# Reading an antibody interface on S100 calcium binding protein B

The target is S100 calcium binding protein B from a monotreme, and the binder is an antibody Fv.

Target sequence: MSDLEKAMITIIETFHNYSGREGDKFKLKKSELKELINNELSQFLGEIKEQETVDKVMDTLDADGDAQCDFQEFVVFISMITAACHEVREHE

Starting Fv sequence: VH: EVQLVESGGGLVQPGGSLRLSCAASGYTISDYTMNWVRQAPGKGLEWVGDINRGSDRTNYNQNFKDRFTISRDKSKNTAYLQMNSLRAEDTAVYYCARGGGIPILRPTMVYWGQGTLVTVSS VL: DIQMTQSPSSLSASVGDRVTITCRASESNKKPNPLLFNWFQQKPGKAPKLLIYSAFFLHSGVPSRFSGSGSGTDFTLTISSLQPEDFATYYCHQIRRGSQAFGQGTKVEIK

A model of the two together, with the target as the first chain:
């Protein structure tokens, strides 16, 4: 398995580690998304402390308005972060 | 404590040149991108350009193409803005502002200098 | 070629009002990445201060009455209950491929 394929598996496992805690095991509710960001993405995004920040991030990710984030929406979020890092990152 | 102090502003004739300095303290200047941002009297903020961390690669607002050059001197922990062929519209307060570090979407431009005034008078 | 347009250019409001400022990334068939949008506050004679980074995230020490959002090409800064210290000029900011830009600013004045 290539390093890229291993990274993709890590993305999948990370989602399920947080979505599998309570409620719908295939979606992230706001509290699970907050924990995921703060535990796994804090070096990229910083920590979320305010409830309104969680609400706004979820609103952006939640295409169907159910206040939860499915895996497809999570992948879009990961792609947004990766692309933003690429834009700001020094290439040379 | 991170501090940025601009200097080198003043009165200059149209067509003249001026070099601004941004002295950094409390961190190593080459660890972070350094931005130059200007503000003409009564006007909004305008990004001038930046110098990237590590590699000294620079990016510029196209409005200043070939007239302005950003550099830094690691031994003096100082960034520079060289301005050539100055025009009346270049009259502004010039700020330096520390940009992002190692590849992380952290807050950018948290630390700003006090600004230095450049007046291009004909 | 892509410009950012803030709306409104200025507004008058009273203490306690809810204020919304919009920044539009115009003239693009490319969707902007909201994580590259920031909001700054500037008071006369002072350097700008960062309020919101990556469209949504409150910078440390910024009061919780400030919030940011983004959808498509439109990004908003909201002040839920305006305070006396919030009368200032607000700028949106975008990082782009090899460039950066500020909006023209929105001046918030006391009514």
């Amino acid at each position: 398995m290539s390093d890229l394929e291993k990274a993709m598996i890590t993305i999948i496992e990370t989602f399920h580690n947080y979505s599998g805690r309570e409620g719908d095991k295939f979606k992230l509710k706001k509290s699970e998304l907050k924990e995921l960001i703060n535990n796994e993405l804090s070096q990229f995004l910083g920590e979320i402390k305010e409830q309104e920040t969680v609400d706004k991030v979820m609103d952006t990710l939640d295409a169907d308005g159910d206040a939860q984030c499915d895996f497809q929406e999570f992948v879009v979020f990961i792609s947004m972060i990766t692309a933003a890092c690429h834009e700001v990152r020094e290439h040379e | 404590e991170v501090q940025l102090v601009e200097s080198g502003g003043g009165l200059v004739q149209p067509g003249g040149s001026l070099r601004l300095s941004c002295a950094a303290s409390g961190y190593t200047i080459s660890d972070y991108t350094m931005n130059w941002v200007r503000q003409a009297p009564g006007k909004g903020l305008e990004w001038v350009g930046d110098i990237n961390r590590g590699s000294d690669r620079t990016n510029y607002n196209q409005n200043f193409k070939d007239r302005f050059t950003i550099s830094r001197d690691k031994s003096k922990n100082t960034a520079y803005l060289q301005m050539n062929s100055l025009r009346a519209e270049d009259t502004a307060v010039y700020y330096c502002a520390r940009g992002g570090g190692i590849p992380i979407l952290r807050p950018t431009m948290v630390y700003w200098g006090q600004g230095t005034l450049v007046t291009v008078s004909s | 070629d892509i410009q950012m347009t803030q709306s409104p250019s200025s507004l008058s409001a009273s203490v306690g009002d809810r204020v919304t400022i919009t920044c539009r990334a115009s003239e693009s068939n490319k969707k902007p990445n909201p994580l590259l949008f920031n909001w700054f506050q500037q008071k006369p004679g002072k350097a700008p201060k960062l309020l919101i980074y990556s469209a949504f995230f409150l910078h440390s020490g910024v009061p919780s009455r400030f919030s940011g959002s983004g959808s498509g090409t439109d990004f908003t800064l909201t002040i839920s209950s305006l305070q006396p210290e919030d009368f200032a000029t607000y700028y949106c900011h975008q990082i782009r491929r090899g460039s950066q830009a500020f909006g023209q600013g929105t001046k918030v004045e006391i009514k």

The site is a largely helical surface running from Ser42 to Thr60 and from Met80 to Glu92. Each chain is numbered sequentially. Binder residues carry the label VH or VL, and all others belong to the target. Every structure and every change in binding described here is computed, and none has been confirmed by experiment. Each variant is built on, and compared with, the current lead, which at first is the starting design.

## Around the rim of the site

Is VH R106N likely to make the binder stickier toward the target? No, predicted binding is about unchanged. In CDR-H3, VH Arg106 only grazes Gln43 and Phe44, and asparagine grazes just Phe44. Such light contact probably leaves little to lose, and the starting design remains the lead.

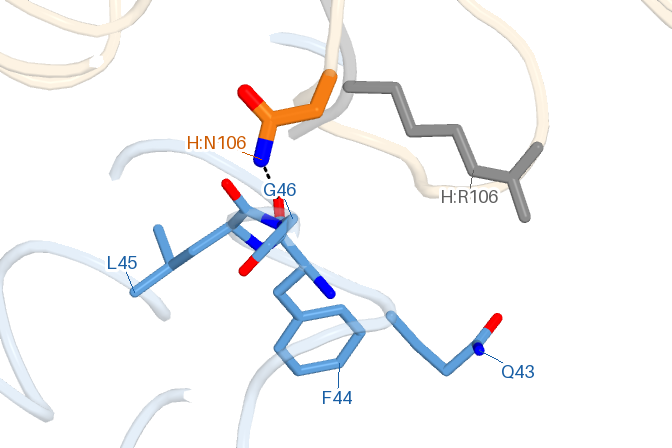
VH R106N beside Gln43, Phe44, Leu45 and Gly46, with the old side chain in gray, the new one in orange and target residues in blue. Here and below, any dashes link polar atoms that lie close in one sampled model; the description keeps to bonds found in a majority of the models.

Is the VL L58K variant predicted to bind more strongly? No, it appears comparable and is not kept. VL Leu58 in CDR-L2 brushes Glu50 and Thr53, whereas lysine rests against Glu50 and forms a salt bridge with it. Charge pairs near solvent often gain little because both partners must give up water, which may apply here.

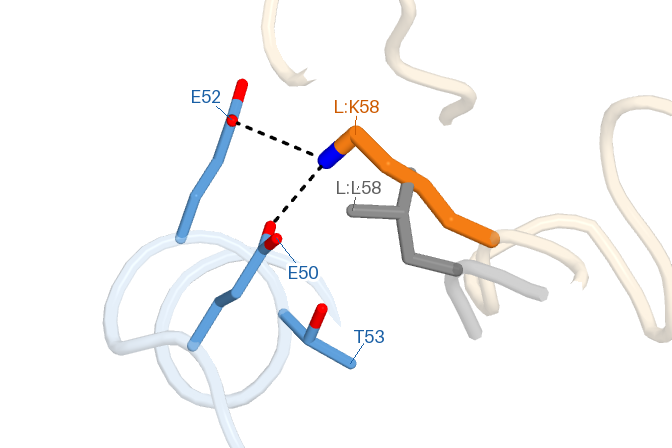
VL L58K with Glu50, Glu52 and Thr53.

Claim: VL Y53W gives a better predicted binder than the current lead. Agree or disagree? Disagree; it is about equal, so the lead stays. The framework residue VL Tyr53 hydrogen-bonds to the Leu45 backbone, while tryptophan packs against Leu45 instead. One interaction seems to substitute for the other.

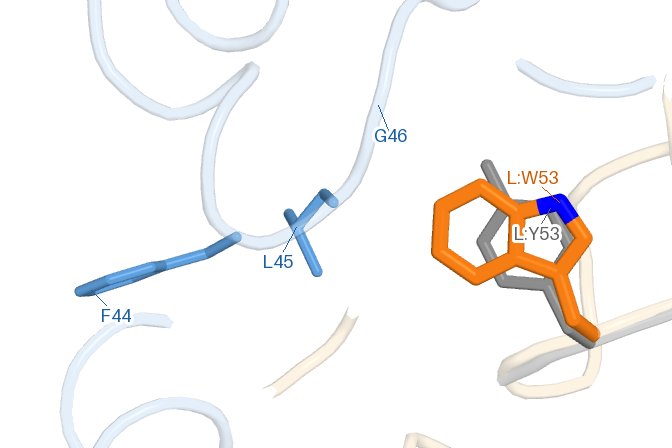
VL Y53W with Phe44, Leu45 and Gly46.

Can VH S55H be made without an expected loss of binding? Yes, binding should hold steady, though the swap is not adopted. VH Ser55 in CDR-H2 hardly reaches Glu92, and histidine makes no lasting contact, so the position probably contributes little.

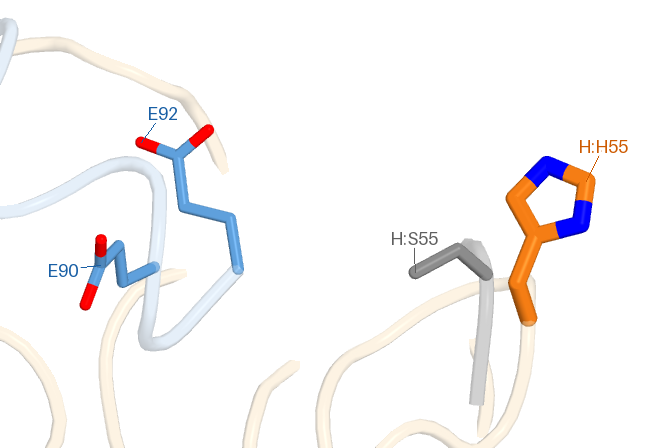
VH S55H near Glu90 and Glu92.

## The helical faces and the Phe44 patch

Is VH P107Y + VL S99T likely to make the binder stickier? Yes, it is predicted to be stickier and becomes the current lead. Neither original CDR3 residue has a steady target contact. VH Tyr107 now lies against Val88, His91 and Glu92, while VL Thr99 just brushes His91. VH Asn59 gains hydrogen bonds to His91, although VH Leu105 loses its hold on Ile81, Ala84 and Cys85. An aromatic ring covering the helix end is a plausible source of the gain, but neither swap is tested alone.

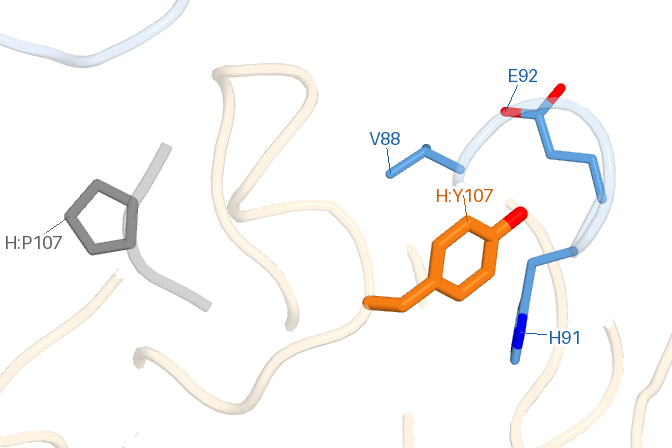
VH P107Y with Val88, His91 and Glu92, the old binder overlaid on the new pose.

Is the VL F56V variant predicted to bind more strongly? No, it appears to bind more weakly and is dropped. VL Phe56 in CDR-L2 spans Lys56, Val57 and Thr60, but valine reaches only Lys56. Neighboring VL Phe57 picks up Val57, apparently without replacing the broad cover of the lost ring.

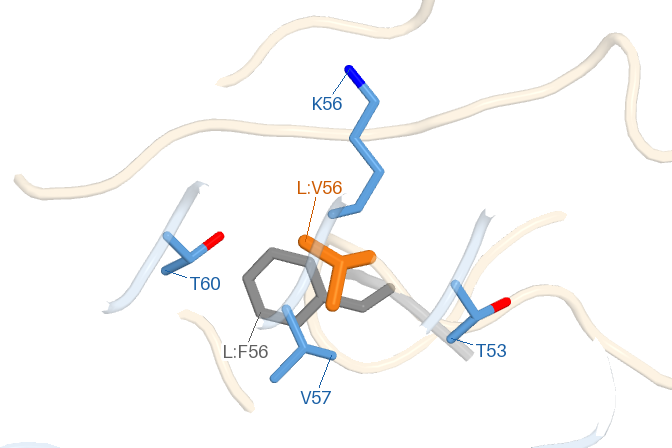
VL F56V with Thr53, Lys56, Val57 and Thr60.

Claim: VH I104W improves predicted binding over the current lead. Agree or disagree? Disagree; modelled binding is worse, and the isoleucine stays. VH Ile104 in CDR-H3 sits on Phe44 and Leu45. Tryptophan keeps both, reaches Ile81, Ala84 and Cys85, and hydrogen-bonds to the Phe44 backbone. However, VH Asn59 and VL Arg96 lose hydrogen bonds to His91. The bulky ring may shift the binder, so that local gains are paid for elsewhere.

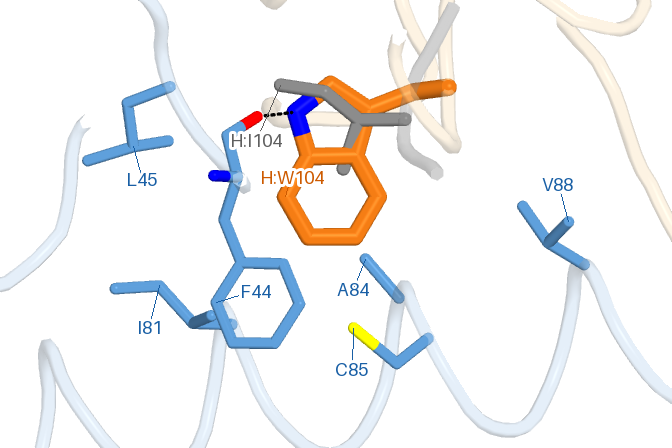
VH I104W among Phe44, Leu45, Ile81, Ala84, Cys85 and Val88.

Can VL L35V be made without an expected loss of binding? No, binding likely drops, so the lead is unchanged. At this CDR-L1 position, leucine and valine both touch Met80, Ile81 and Ala84, though VH Ile102 loses Phe44 in the variant. The local contacts do not explain the result; a shorter side chain branched near the backbone may simply fit less snugly.

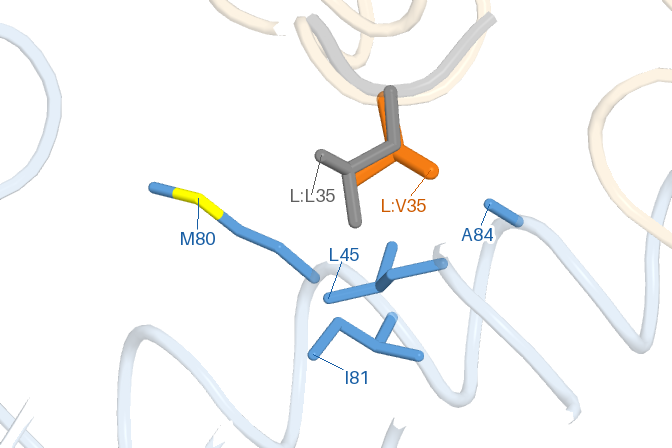
VL L35V with Leu45, Met80, Ile81 and Ala84.

Is VH Y107H + VL L36Y likely to make the binder stickier? No, it is likely less sticky and is set aside. VH His107 retains Val88 but gives up the tyrosine's contacts with His91 and Glu92. In CDR-L1, VL Leu36 rests on Ala84 and Glu87, whereas tyrosine rests on Ala83 and Ala84 and hydrogen-bonds to the Ala83 backbone. VH Asp50 and VH Asn59 also lose hydrogen bonds to His91. A looser grip on the helix end could be responsible, but the two swaps cannot be separated.

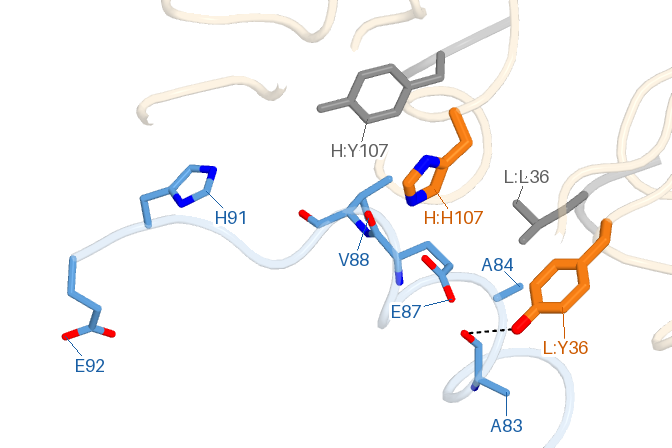
VH Y107H + VL L36Y with Ala83, Ala84, Glu87, Val88, His91 and Glu92.

Is the VH D50G + VL F56T variant predicted to bind more strongly? No, it appears to bind far more weakly and is discarded. Glycine removes the packing and hydrogen bond that VH Asp50 in CDR-H2 makes with His91, and VH Asn59 lets go of His91 too. VL Thr56, like the earlier valine, touches only Lys56. Weakening two separate regions at once may account for the size of the drop, though each swap's share is unknown.

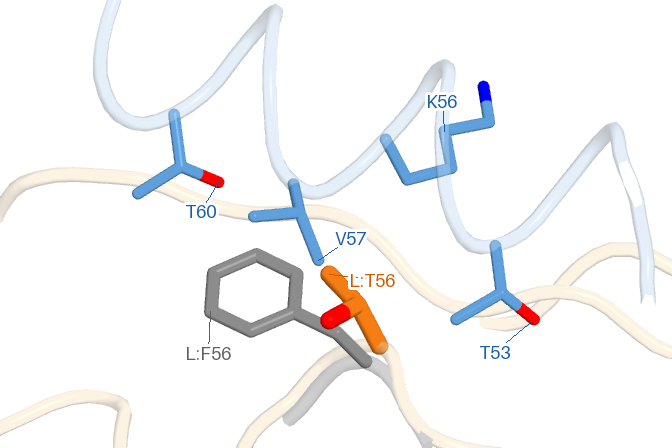
VL F56T with Thr53, Lys56, Val57 and Thr60.

Claim: VL L36W makes a better predicted binder than the current lead. Agree or disagree? Disagree; it is computed to bind worse, and the leucine remains. Tryptophan keeps Ala84 and Glu87, adds Val88 and hydrogen-bonds to Glu87. Yet VH Asp50 and VH Asn59 lose their hydrogen bonds to His91, as also happens in the variant carrying VL Tyr36. A large ring here may disturb how the helix end meets VH.

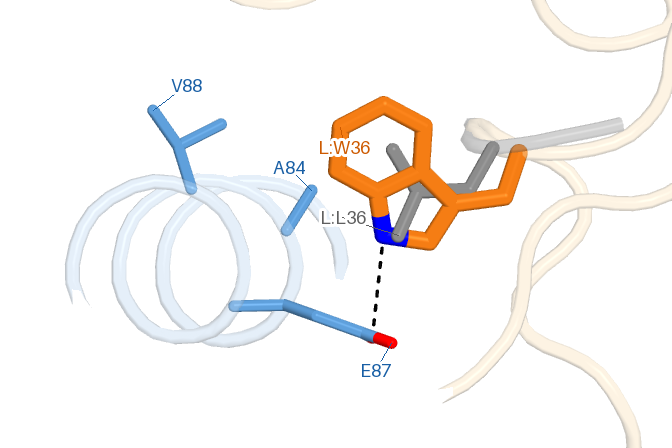
VL L36W with Ala84, Glu87 and Val88.

## CDR-H3, CDR-H2 and their target neighbors

Can VH I102R be made without an expected loss of binding? Yes, binding is predicted to improve, and this variant becomes the current lead. VH Ile102 in CDR-H3 lies against Gln43, Phe44 and Leu45. Arginine preserves these contacts, extends to Gly46 and hydrogen-bonds to the Ser42 backbone. Its long stem can pack while its charged tip meets the exposed carbonyls at a helix end, which probably explains the gain.

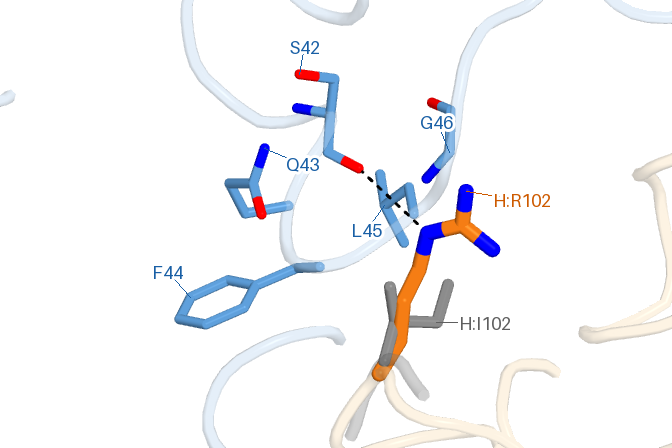
VH I102R with Ser42, Gln43, Phe44, Leu45 and Gly46.

Is VH G54N likely to make the binder stickier? Yes, it is likely stickier and takes over as the lead. Neither glycine nor asparagine at this CDR-H2 position holds a steady contact with the target. Elsewhere, VH Ile104 trades Leu45 for Ala84. The contacts offer no clear explanation, although an effect on loop shape is possible.

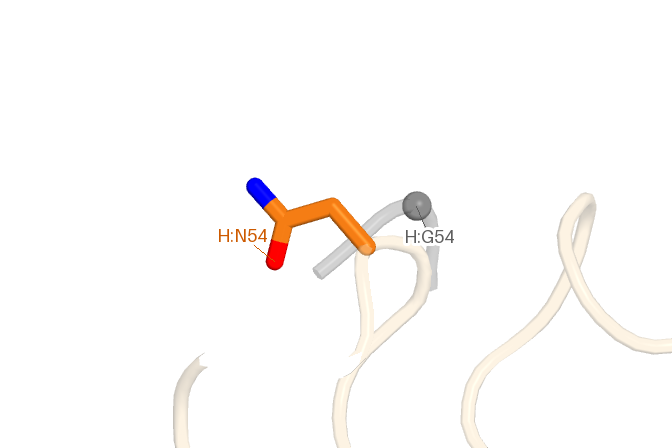
VH G54N, with the old binder overlaid on the new pose and no target residue near enough to draw.

Is the VH R102N variant predicted to bind more strongly? No, it appears weaker, so the arginine stays. In the current lead, VH Arg102 hydrogen-bonds to the backbones of Ser42 and Gln43 and covers Phe44, Leu45 and Gly46. Asparagine merely skims Gln43 and Phe44. Polarity alone seems insufficient without the length to reach and pack.

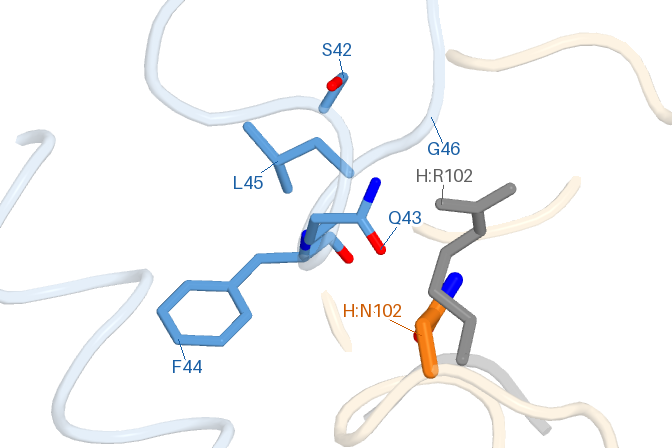
VH R102N with Ser42, Gln43, Phe44, Leu45 and Gly46.

Claim: VH R57L improves on the current lead's predicted binding. Agree or disagree? Disagree; modelled binding is far worse, and the swap is rejected. VH Arg57 in CDR-H2 only brushes Glu90 and His91, while leucine packs against Glu92. These contacts hardly explain so large a loss. Replacing a positive charge with a greasy group beside the target's acidic tail may be the cost.

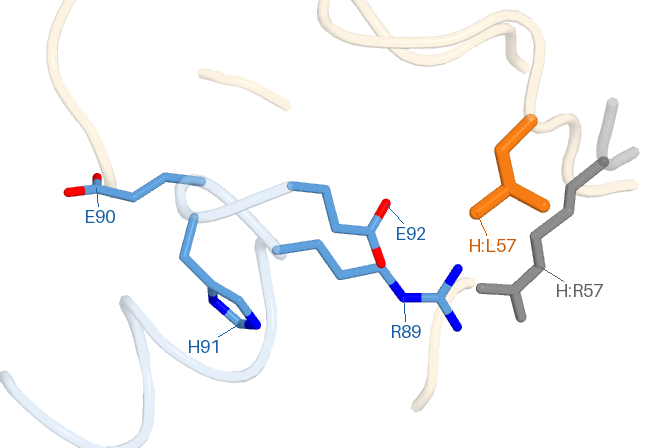
VH R57L with Arg89, Glu90, His91 and Glu92.

Can VH N52R be made without an expected loss of binding? No, binding likely falls, and the lead stands. VH Asn52 in CDR-H2 lightly touches His91 and Glu92, whereas arginine packs on His91 without forming a salt bridge. The cause is unclear from the contacts, but extra positive charge near the tail does not seem to help automatically.

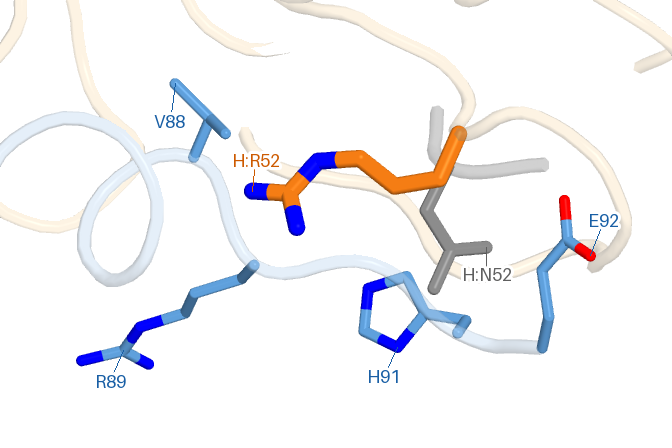
VH N52R with Val88, Arg89, His91 and Glu92.

## CDR-L1 at Met80

Is VL P34T + VL L35I likely to make the binder stickier? No, it is predicted to be less sticky and is not kept. Proline and threonine both only graze Met80. VL Ile35 keeps the leucine's contacts with Met80 and Ile81 and adds Ala84, but VH Ile104 loses Ala84 and VL Gly70 loses its backbone hydrogen bond to Thr60. The result echoes VL L35V, suggesting that branching near the backbone fits poorly, though losing the rigid proline could also matter.

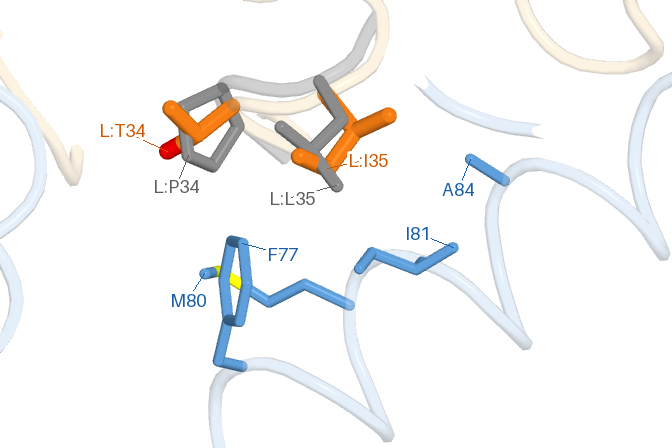
VL P34T + VL L35I with Phe77, Met80, Ile81 and Ala84.

## The assembled interface

The best design overall carries VH G54N + VH I102R + VH P107Y + VL S99T. It is predicted to bind far better than the starting design, and its interface is modelled with confidence.

Final sequence: VH: EVQLVESGGGLVQPGGSLRLSCAASGYTISDYTMNWVRQAPGKGLEWVGDINRNSDRTNYNQNFKDRFTISRDKSKNTAYLQMNSLRAEDTAVYYCARGGGRPILRYTMVYWGQGTLVTVSS VL: DIQMTQSPSSLSASVGDRVTITCRASESNKKPNPLLFNWFQQKPGKAPKLLIYSAFFLHSGVPSRFSGSGSGTDFTLTISSLQPEDFATYYCHQIRRGTQAFGQGTKVEIK

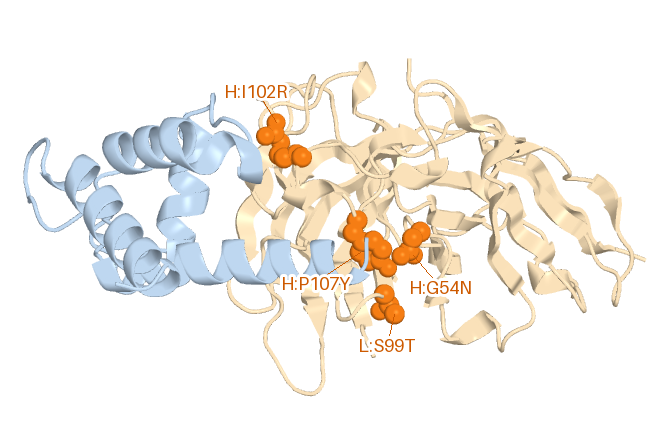
The final complex, with the target in pale blue, the binder in pale orange and the side chains that differ from the start as orange spheres.

The predictions favor nonpolar side chains of moderate size along the helix from Met80 to Glu87: VL Leu35 on Met80 and Ile81, VL Leu36 on Ala84 and Glu87, and VH Ile104 on Ala84 and Cys85. They favor a broad ring at VL 56 across Lys56, Val57 and Thr60, and a long hydrogen-bond donor, VH Arg102, along Ser42 to Gly46. At the target's tail, the preferred design places VH Tyr107 over Val88 and His91, and has VH Asp50, VH Asn52, VH Asn54 and VH Arg57 in CDR-H2.

The same predictions argue against tryptophan at VH 104 or VL 36, shorter side chains at VL 35, VL 56 or VH 102, leucine at VH 57 and arginine at VH 52. Above all, they discourage adding contacts at the expense of those the binder already makes elsewhere.